Interviewer: A leucine flanked by polar neighbours marks this site on a bacterial MarR-family DNA-binding transcriptional regulator. The target sequence is: MIAHPDFSRLAGAAALGARLRRLSERLDRDSARVYAACGIKFEQRRFGILNQIALNGPMTVGEIAATLQVTHVSVSQARRSLETEALVESLSYAQDARRRPIALTSRGRSLVAKLAPVWEALDECARALNAEAGNLVPLLDRLDDALEARSLFDRTQDRLAARPNSPD

The starting minibinder, 78 residues long, is: GRRILGEPDPYAAYALKRAAEILRGYANGDELYRPSREQLRRYARSFVRLYSRYYDPAAADDEDGRVFLASRRYLASQ

The predicted pose of the binder on its target:
């Protein structure tokens, strides 16, 4: 129980970003404890990349970034880390050298196989939490759609433009 | 009536199960499964390819078989 008022809760909508970050960090910490308890060295932030390649087969950095809605830089950094551990490898095509899909190695496929029951259990927990929260995931979808249709930048610029200019 | 052309290893079993859950959820209008059109096409293509490696399409009469047939139909319409 929180002994003092949680400032972020008191700030309402103004703390939207901070609240989402805090929840995400809490989920990541709990996931890390789950992997540790299972004796598996794995970081939850790698889940998206490995899962997408497992489901779809080889994918380029750009395809992964678009699917996960993260930056190319973030995906490239994660790819290099995974390559260092021999979990993924870049494929090369003679007819299109610019297309370099990332594929799971045999070790990467073995890791995914070990993670599968843990990922299934985490998914079941996530579904239960979504229900307890009153069906939160579709609300996140609506927020994503709203920001895609009109960015926070544009929404803010409109409001700033509606204000009086500095006097003089 | 499922026929085994080769048993899926645990990796392939996970990929099949997860893709089927996503494709089935989408087909049923489940709000938790809202892939983009591009994502849906990738999941359907991958599932059809992987399912065909391990199971006889002519005996696709279970839940995953129905997902397979629906996915193949969807891909043909693209």
């Amino acid at each position: 129980m929180i002994a003092h008022p949680d400032f972020s809760r008191l700030a309402g909508a103004a703390a939207l970003g901070a609240r989402l970050r805090r929840l995400s960090e809490r989920l990541d910490r709990d996931s890390a404890r789950v992997y540790a308890a299972c004796g598996i060295k794995f970081e939850q932030r790698r889940f998206g990349i490995l899962n997408q390649i497992a489901l779809n087969g080889p994918m380029t950095v750009g395809e992964i970034a678009a699917t996960l809605q993260v930056t190319h830089v973030s995906v490239s950094q994660a790819r290099r880390s995974l390559e260092t551990e021999a979990l993924v490898e870049s494929l090369s095509y003679a007819q299109d050298a610019r297309r370099r899909p990332i594929a799971l190695t045999s070790r990467g496929r073995s890791l995914v196989a070990k993670l599968a029951p843990v990922w299934e259990a985490l998914d079941e927990c996530a579904r239960a939490l979504n229900a307890e929260a009153g069906n939160l995931v579709p609300l996140l979808d609506r927020l994503d759609d709203a920001l895609e249709a009109r960015s926070l930048f544009d929404r803010t610029q409109d409001r700033l433009a509606a204000r009086p200019n500095s006097p003089d | 009536g499922r026929r085994i052309l080769g048993e899926p290893d645990p990796y392939a079993a996970y990929a099949l199960k997860r893709a089927a859950e996503i494709l089935r959820g989408y087909a049923n209008g489940d709000e938790l499964y809202r892939p983009s059109r591009e994502q849906l096409r990738r999941y359907a293509r991958s599932f059809v390819r992987l399912y065909s490696r391990y199971y006889d399409p002519a005996a696709a009469d279970d839940e995953d078989g129905r997902v397979f047939l629906a996915s193949r139909r969807y891909l043909a319409s693209q």

Designer: That leucine is target L55. Every structure and binding effect here is computed, not measured. Mutations are always on the binder, and each round is compared with the running best, initially the starting design.

Interviewer: Round 1 is K17Y+R18K+R42Q. The old residues form salt bridges with target E120, D123 and E63, respectively. Is it a gain or a loss?

Designer: Seemingly a large loss in predicted binding. No reliable pose emerges, though removing positive charges opposite acidic residues plausibly hurts.

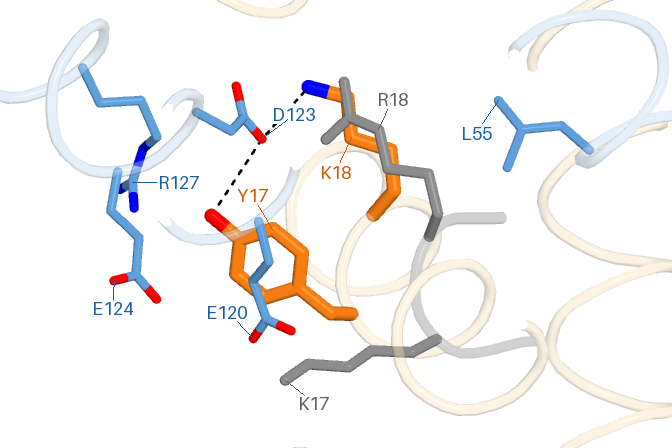
K17Y+R18K near target L55, E120, D123 and R127, with old side chains gray, new ones orange and target residues blue. These views use one predicted model apiece and draw its polar contacts as dashes; a bond that most other predictions lack is treated as absent in the text.

Interviewer: Binder E31 hydrogen-bonds to target N135, L32 rests against target V137, and Q39 bonds to target T67's backbone. How does E31D+L32D+Q39E alter the interaction?

Designer: The predicted interaction is greatly diminished, and the binder's placement is uncertain. A charge may be poorly suited to hydrophobic V137.

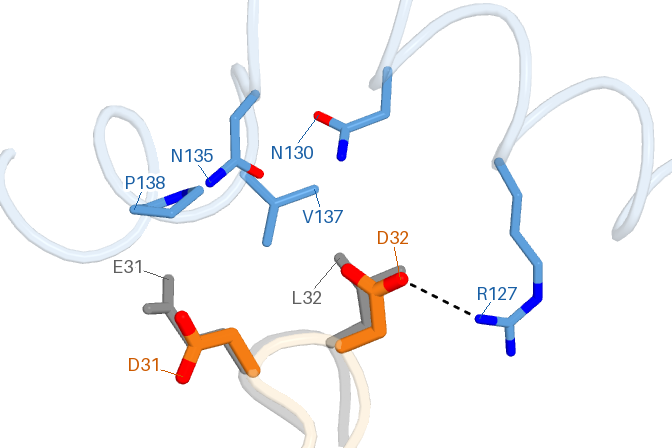
E31D+L32D near target N135, V137 and P138.

Interviewer: Binder I22 grazes target L55, while Y43 hydrogen-bonds to target Q52 and lies against L55 and N56. Is I22V+E31L+Y43H, which also replaces target N135's partner, likely to be harmful?

Designer: Yes, it is predicted to be very harmful. Without a dependable pose, the contacts cannot say why.

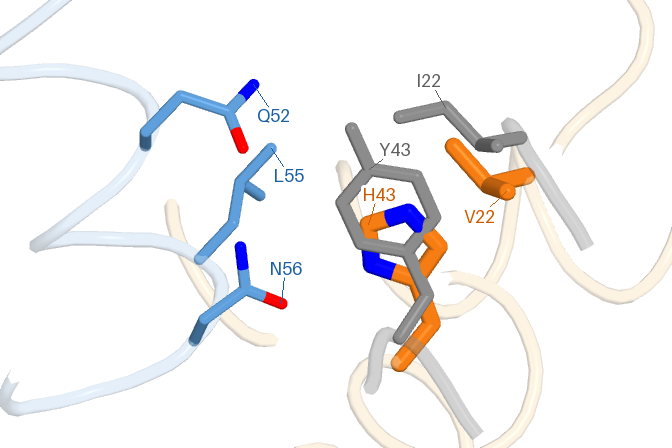
I22V+Y43H near target Q52, L55 and N56.

Interviewer: Binder A12 has no lasting target contact. Does A12D make the association less stable?

Designer: No, modelled stability is about the same, so it is not kept. The aspartate forms a salt bridge with target R109, while binder S46 loses its packing against target N56. The charge pair may barely repay the cost of shedding water.

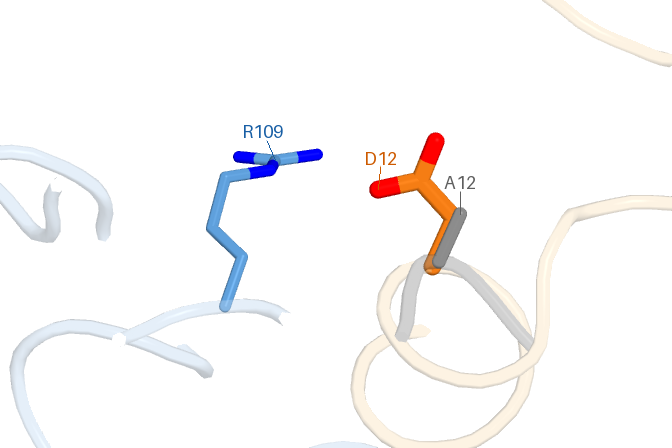
A12D beside target R109.

Interviewer: Y33W+Y43V+S46A replaces hydrogen-bond partners of target R127, Q52 and the L55 backbone, respectively. Gain or loss, in your view?

Designer: A large predicted loss. Binder W33 finds no steady partner, V43 and I22 touch target L55, and A46 touches target N56. Binder R18 also loses its salt bridge. The missing polar contacts may collectively explain it.

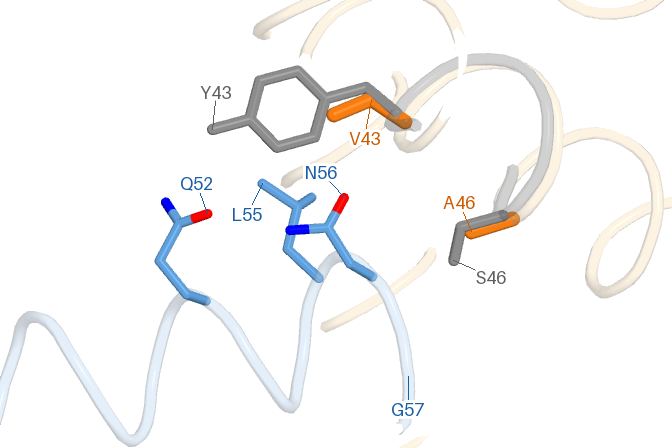
Y43V+S46A near target Q52, L55 and N56.

Interviewer: A13S+V67L+Y74F changes residues without steady target contacts. What happens to the interaction?

Designer: It is predicted to be diminished. The new residues make no steady contacts either, so the effect is presumably indirect. Binder Y11 and Y14 gain hydrogen bonds, but R18 loses its bridge to target D123, and Y33 its bond to target R127.

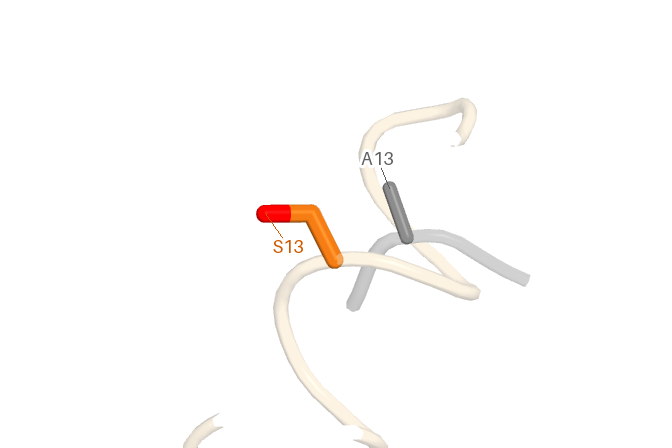
A13S, with no target residue close enough to draw.

Interviewer: Is E31D+Q39E+A44S likely to hurt? Binder E31 contacts target N135 and P138, Q39 contacts target T67, and A44 has no regular partner.

Designer: No, it is expected to be neutral, and the starting design stays. Binder D31 and E39 still touch target P138 and T67, without the hydrogen bonds. Those bonds look dispensable, which casts suspicion on L32D in round 2.

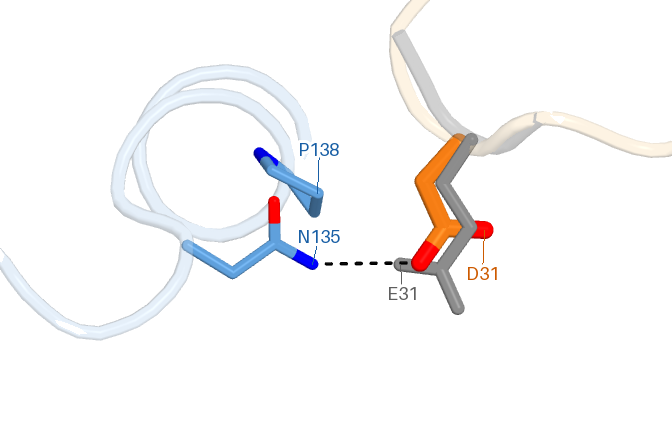
E31D near target N135 and P138.

Interviewer: Binder Y11 nestles among target A54, L104, R109 and V112, E31 bonds to target N135, and S71 makes no steady contact. Does Y11A+E31P+S71A destabilize the association?

Designer: Yes, the modelled association becomes far less stable, despite some new contacts elsewhere. Binder A11 retains only target V112, P31 just brushes target P138 and D141, and A71 stays uninvolved. Alanine may underfill the pocket, or proline may distort the loop.

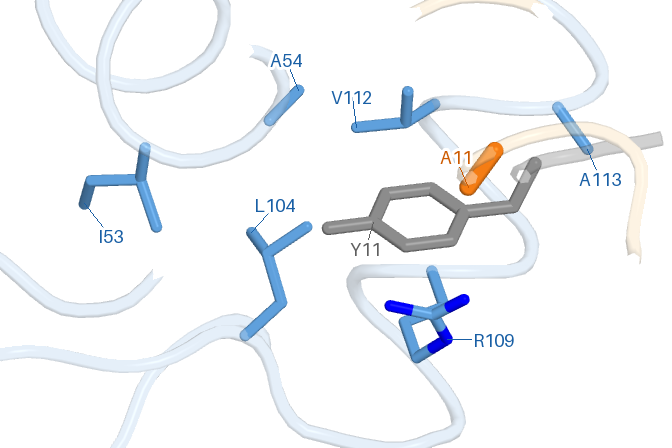
Y11A near target A54, L104, R109 and V112.

Interviewer: Binder A19, in the first helix, has no consistent target contact. Would you call A19I a gain or a loss?

Designer: Seemingly a large gain in predicted binding, and it becomes the running best. The isoleucine reaches target L55, which binder Y14 now touches too. The larger hydrophobic side chain probably helps bury that leucine.

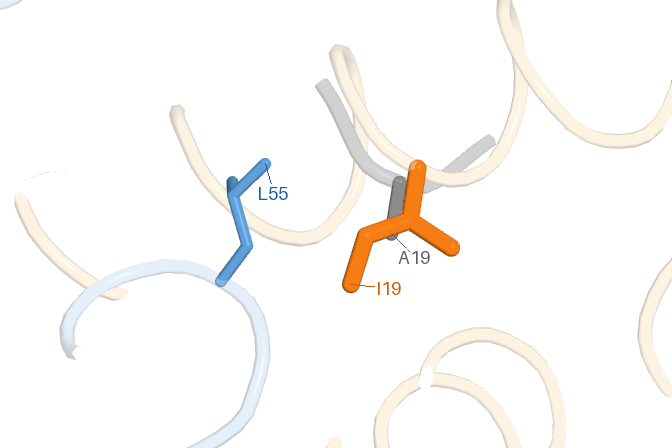
A19I beside target L55.

Interviewer: Y11Q+R42Y+Y43T replaces the pocket tyrosine, an arginine lying along target N56, M59 and E63, and target Q52's partner. How does the interaction respond?

Designer: It is greatly diminished in the prediction. Binder Q11 bonds to target A54's backbone and touches L104 and V112, Y42 meets target E63 and T67, and T43 hardly reaches target N56. Lost cover around target L55 may contribute.

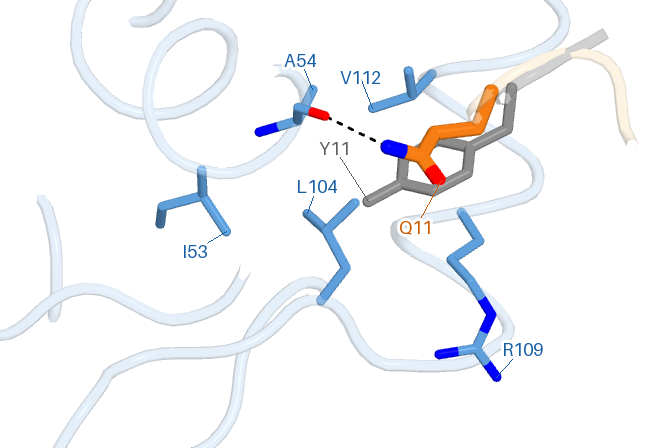
Y11Q near target A54, L104, R109 and V112.

Interviewer: Binder Y11 occupies its pocket, A12 lacks a partner, and R18 touches target L55 and pairs with D123. Is Y11V+A12D+R18T likely to be harmful?

Designer: No, it is predicted to be highly beneficial, and these mutations join A19I in the running best. Binder V11 contacts target A54, R109, V112 and A113, D12 pairs with target R109, and T18 keeps target L55 without the salt bridge. Compact side chains may seat the helix better. A12D alone is neutral in round 4, but nothing here separates their contributions.

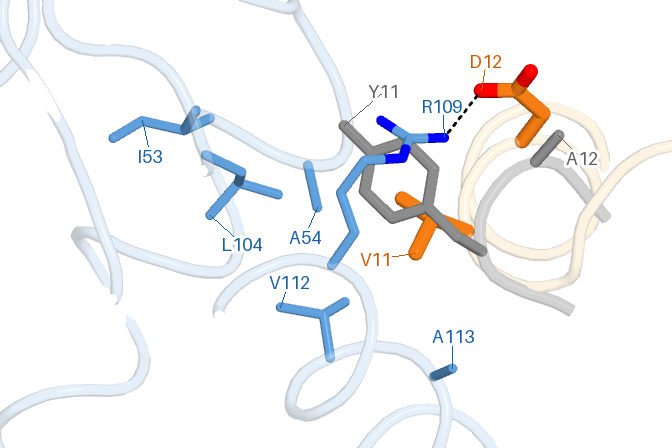
Y11V+A12D near target A54, R109, V112 and A113.

Interviewer: V11Y+Y26F+R53E changes that pocket valine and two residues without steady target contacts. Is the association less stable?

Designer: Yes, computed stability falls. Tyrosine regains target L104 but gives up A113, which binder P10 also loses. Its bulk may displace the start of the helix, though the other mutations could matter.

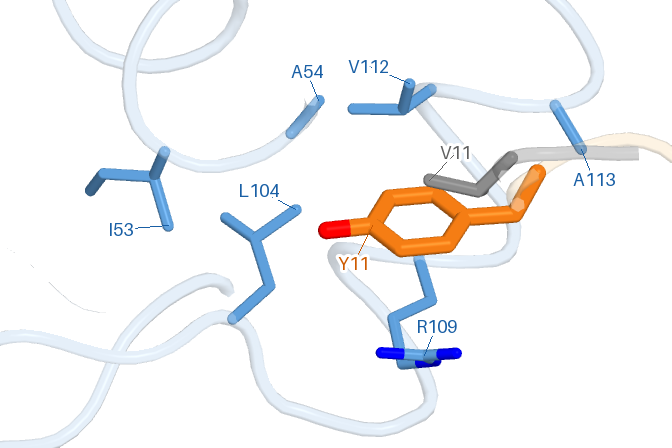
V11Y near target A54, L104, V112 and A113.

Interviewer: D12E+K17R+I19V alters the partners of target R109, E120 and L55, respectively. Gain or loss?

Designer: Seemingly neither, a predicted wash, so it is not kept. Binder E12 only skims target R109, and S46 slips off target N56. However, binder R17 still pairs with target E120 and V19 still touches target L55, which may suffice.

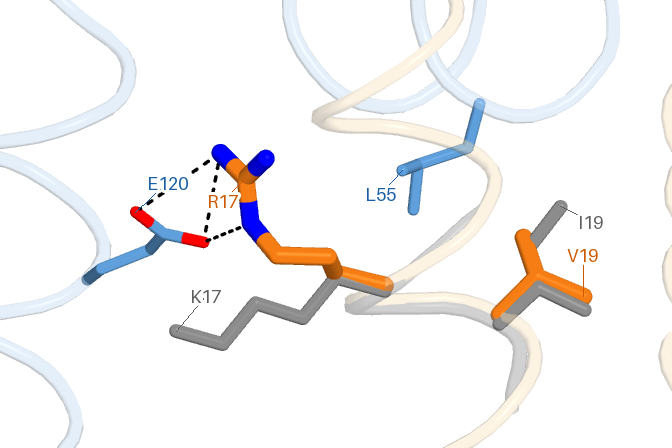
K17R+I19V near target L55 and E120.

Interviewer: Binder Y43 bonds to target Q52 and covers L55 and N56. What does Y43H alone do to the interaction?

Designer: It leaves the predicted interaction essentially unaltered, and tyrosine stays. Histidine touches target L55 and hydrogen-bonds to N56, so another polar ring can apparently serve in this background.

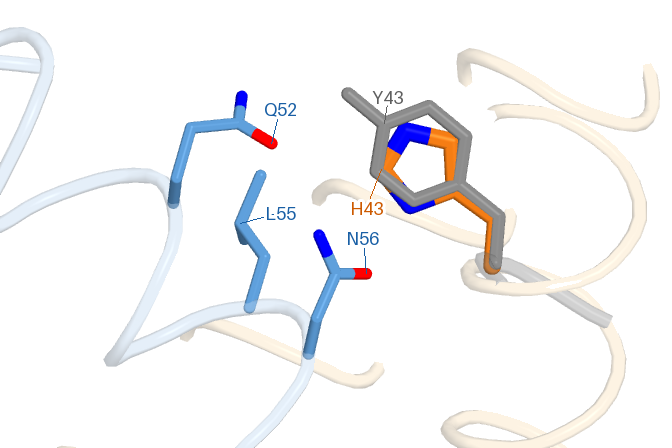
Y43H near target Q52, L55 and N56.

Interviewer: Binder R42 contacts target N56, M59, E63 and T67, Y43 bonds to target Q52, and S46 to target L55's backbone. Is R42K+Y43M+S46D likely to harm binding?

Designer: Yes, the expected harm is large. Binder K42 keeps only target N56, M43 loses steady contact, and D46 scarcely meets target L55 and N56. Binder V11 also loses target A113. The second helix probably loses much of its hold.

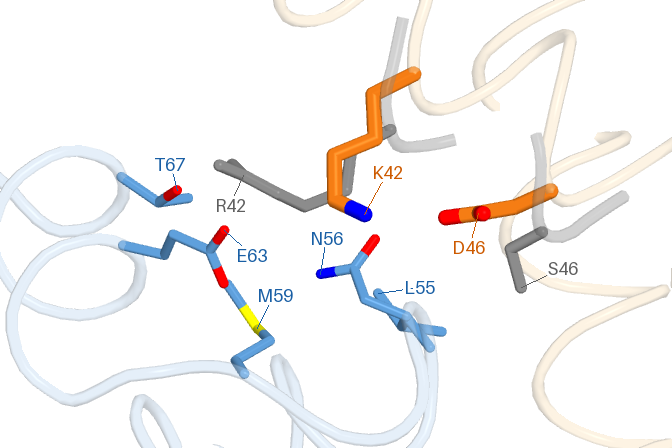
R42K+S46D near target L55, N56, M59, E63 and T67.

Interviewer: Binder V11 sits in the pocket by target A113, while A15 and T18 touch target L55. Does V11Y+A15V+T18R make the association less stable?

Designer: Yes, the modelled association is less stable. Binder Y11 trades target A113 for L104, V15 touches target A54 and L55, and R18 again bridges to target D123. Yet binder P10, Y14 and R42 lose target A113, L55 and M59, respectively. Added bulk may spoil the fit.

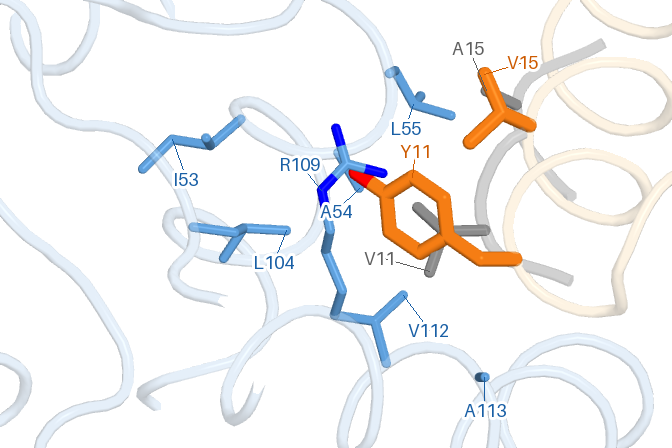
V11Y+A15V near target A54, L55, L104 and A113.

Interviewer: Which design comes out best overall?

Designer: The round 11 design, carrying Y11V+A12D+R18T+A19I. It is predicted to bind far better than the start, with a confidently modelled interface. Its sequence is: GRRILGEPDPVDAYALKTIAEILRGYANGDELYRPSREQLRRYARSFVRLYSRYYDPAAADDEDGRVFLASRRYLASQ

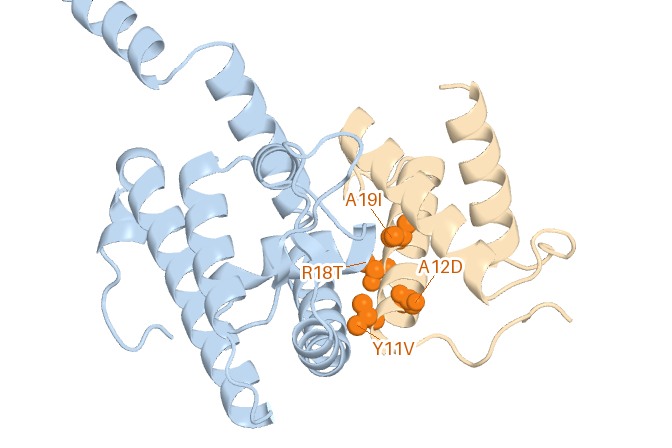
The whole final complex, with the target pale blue, the binder pale orange and side chains that differ from the start as orange spheres.

Interviewer: What does this target want from a binder?

Designer: The predictions favor enclosing target L55 with binder Y14, A15, T18, I19 and Y43. The clearest evidence is for a branched hydrophobic residue at 19. They also favor valine at 11, aspartate at 12 and threonine at 18 as a set, with positions 11 and 12 facing the region around target R109.

The favored designs keep a positive residue at 17 for target E120, leucine at 32 for target V137 and tyrosine at 33 for target R127. On the binder's second helix, they keep R42, S46 and a hydrogen-bonding ring at 43.

Combined mutations argue, less directly, against aspartate at 32, stripping the second helix's polar contacts, or returning bulk to 11 and 18. An extra salt bridge does not by itself ensure better predicted binding, and close hydrophobic fit appears to matter more.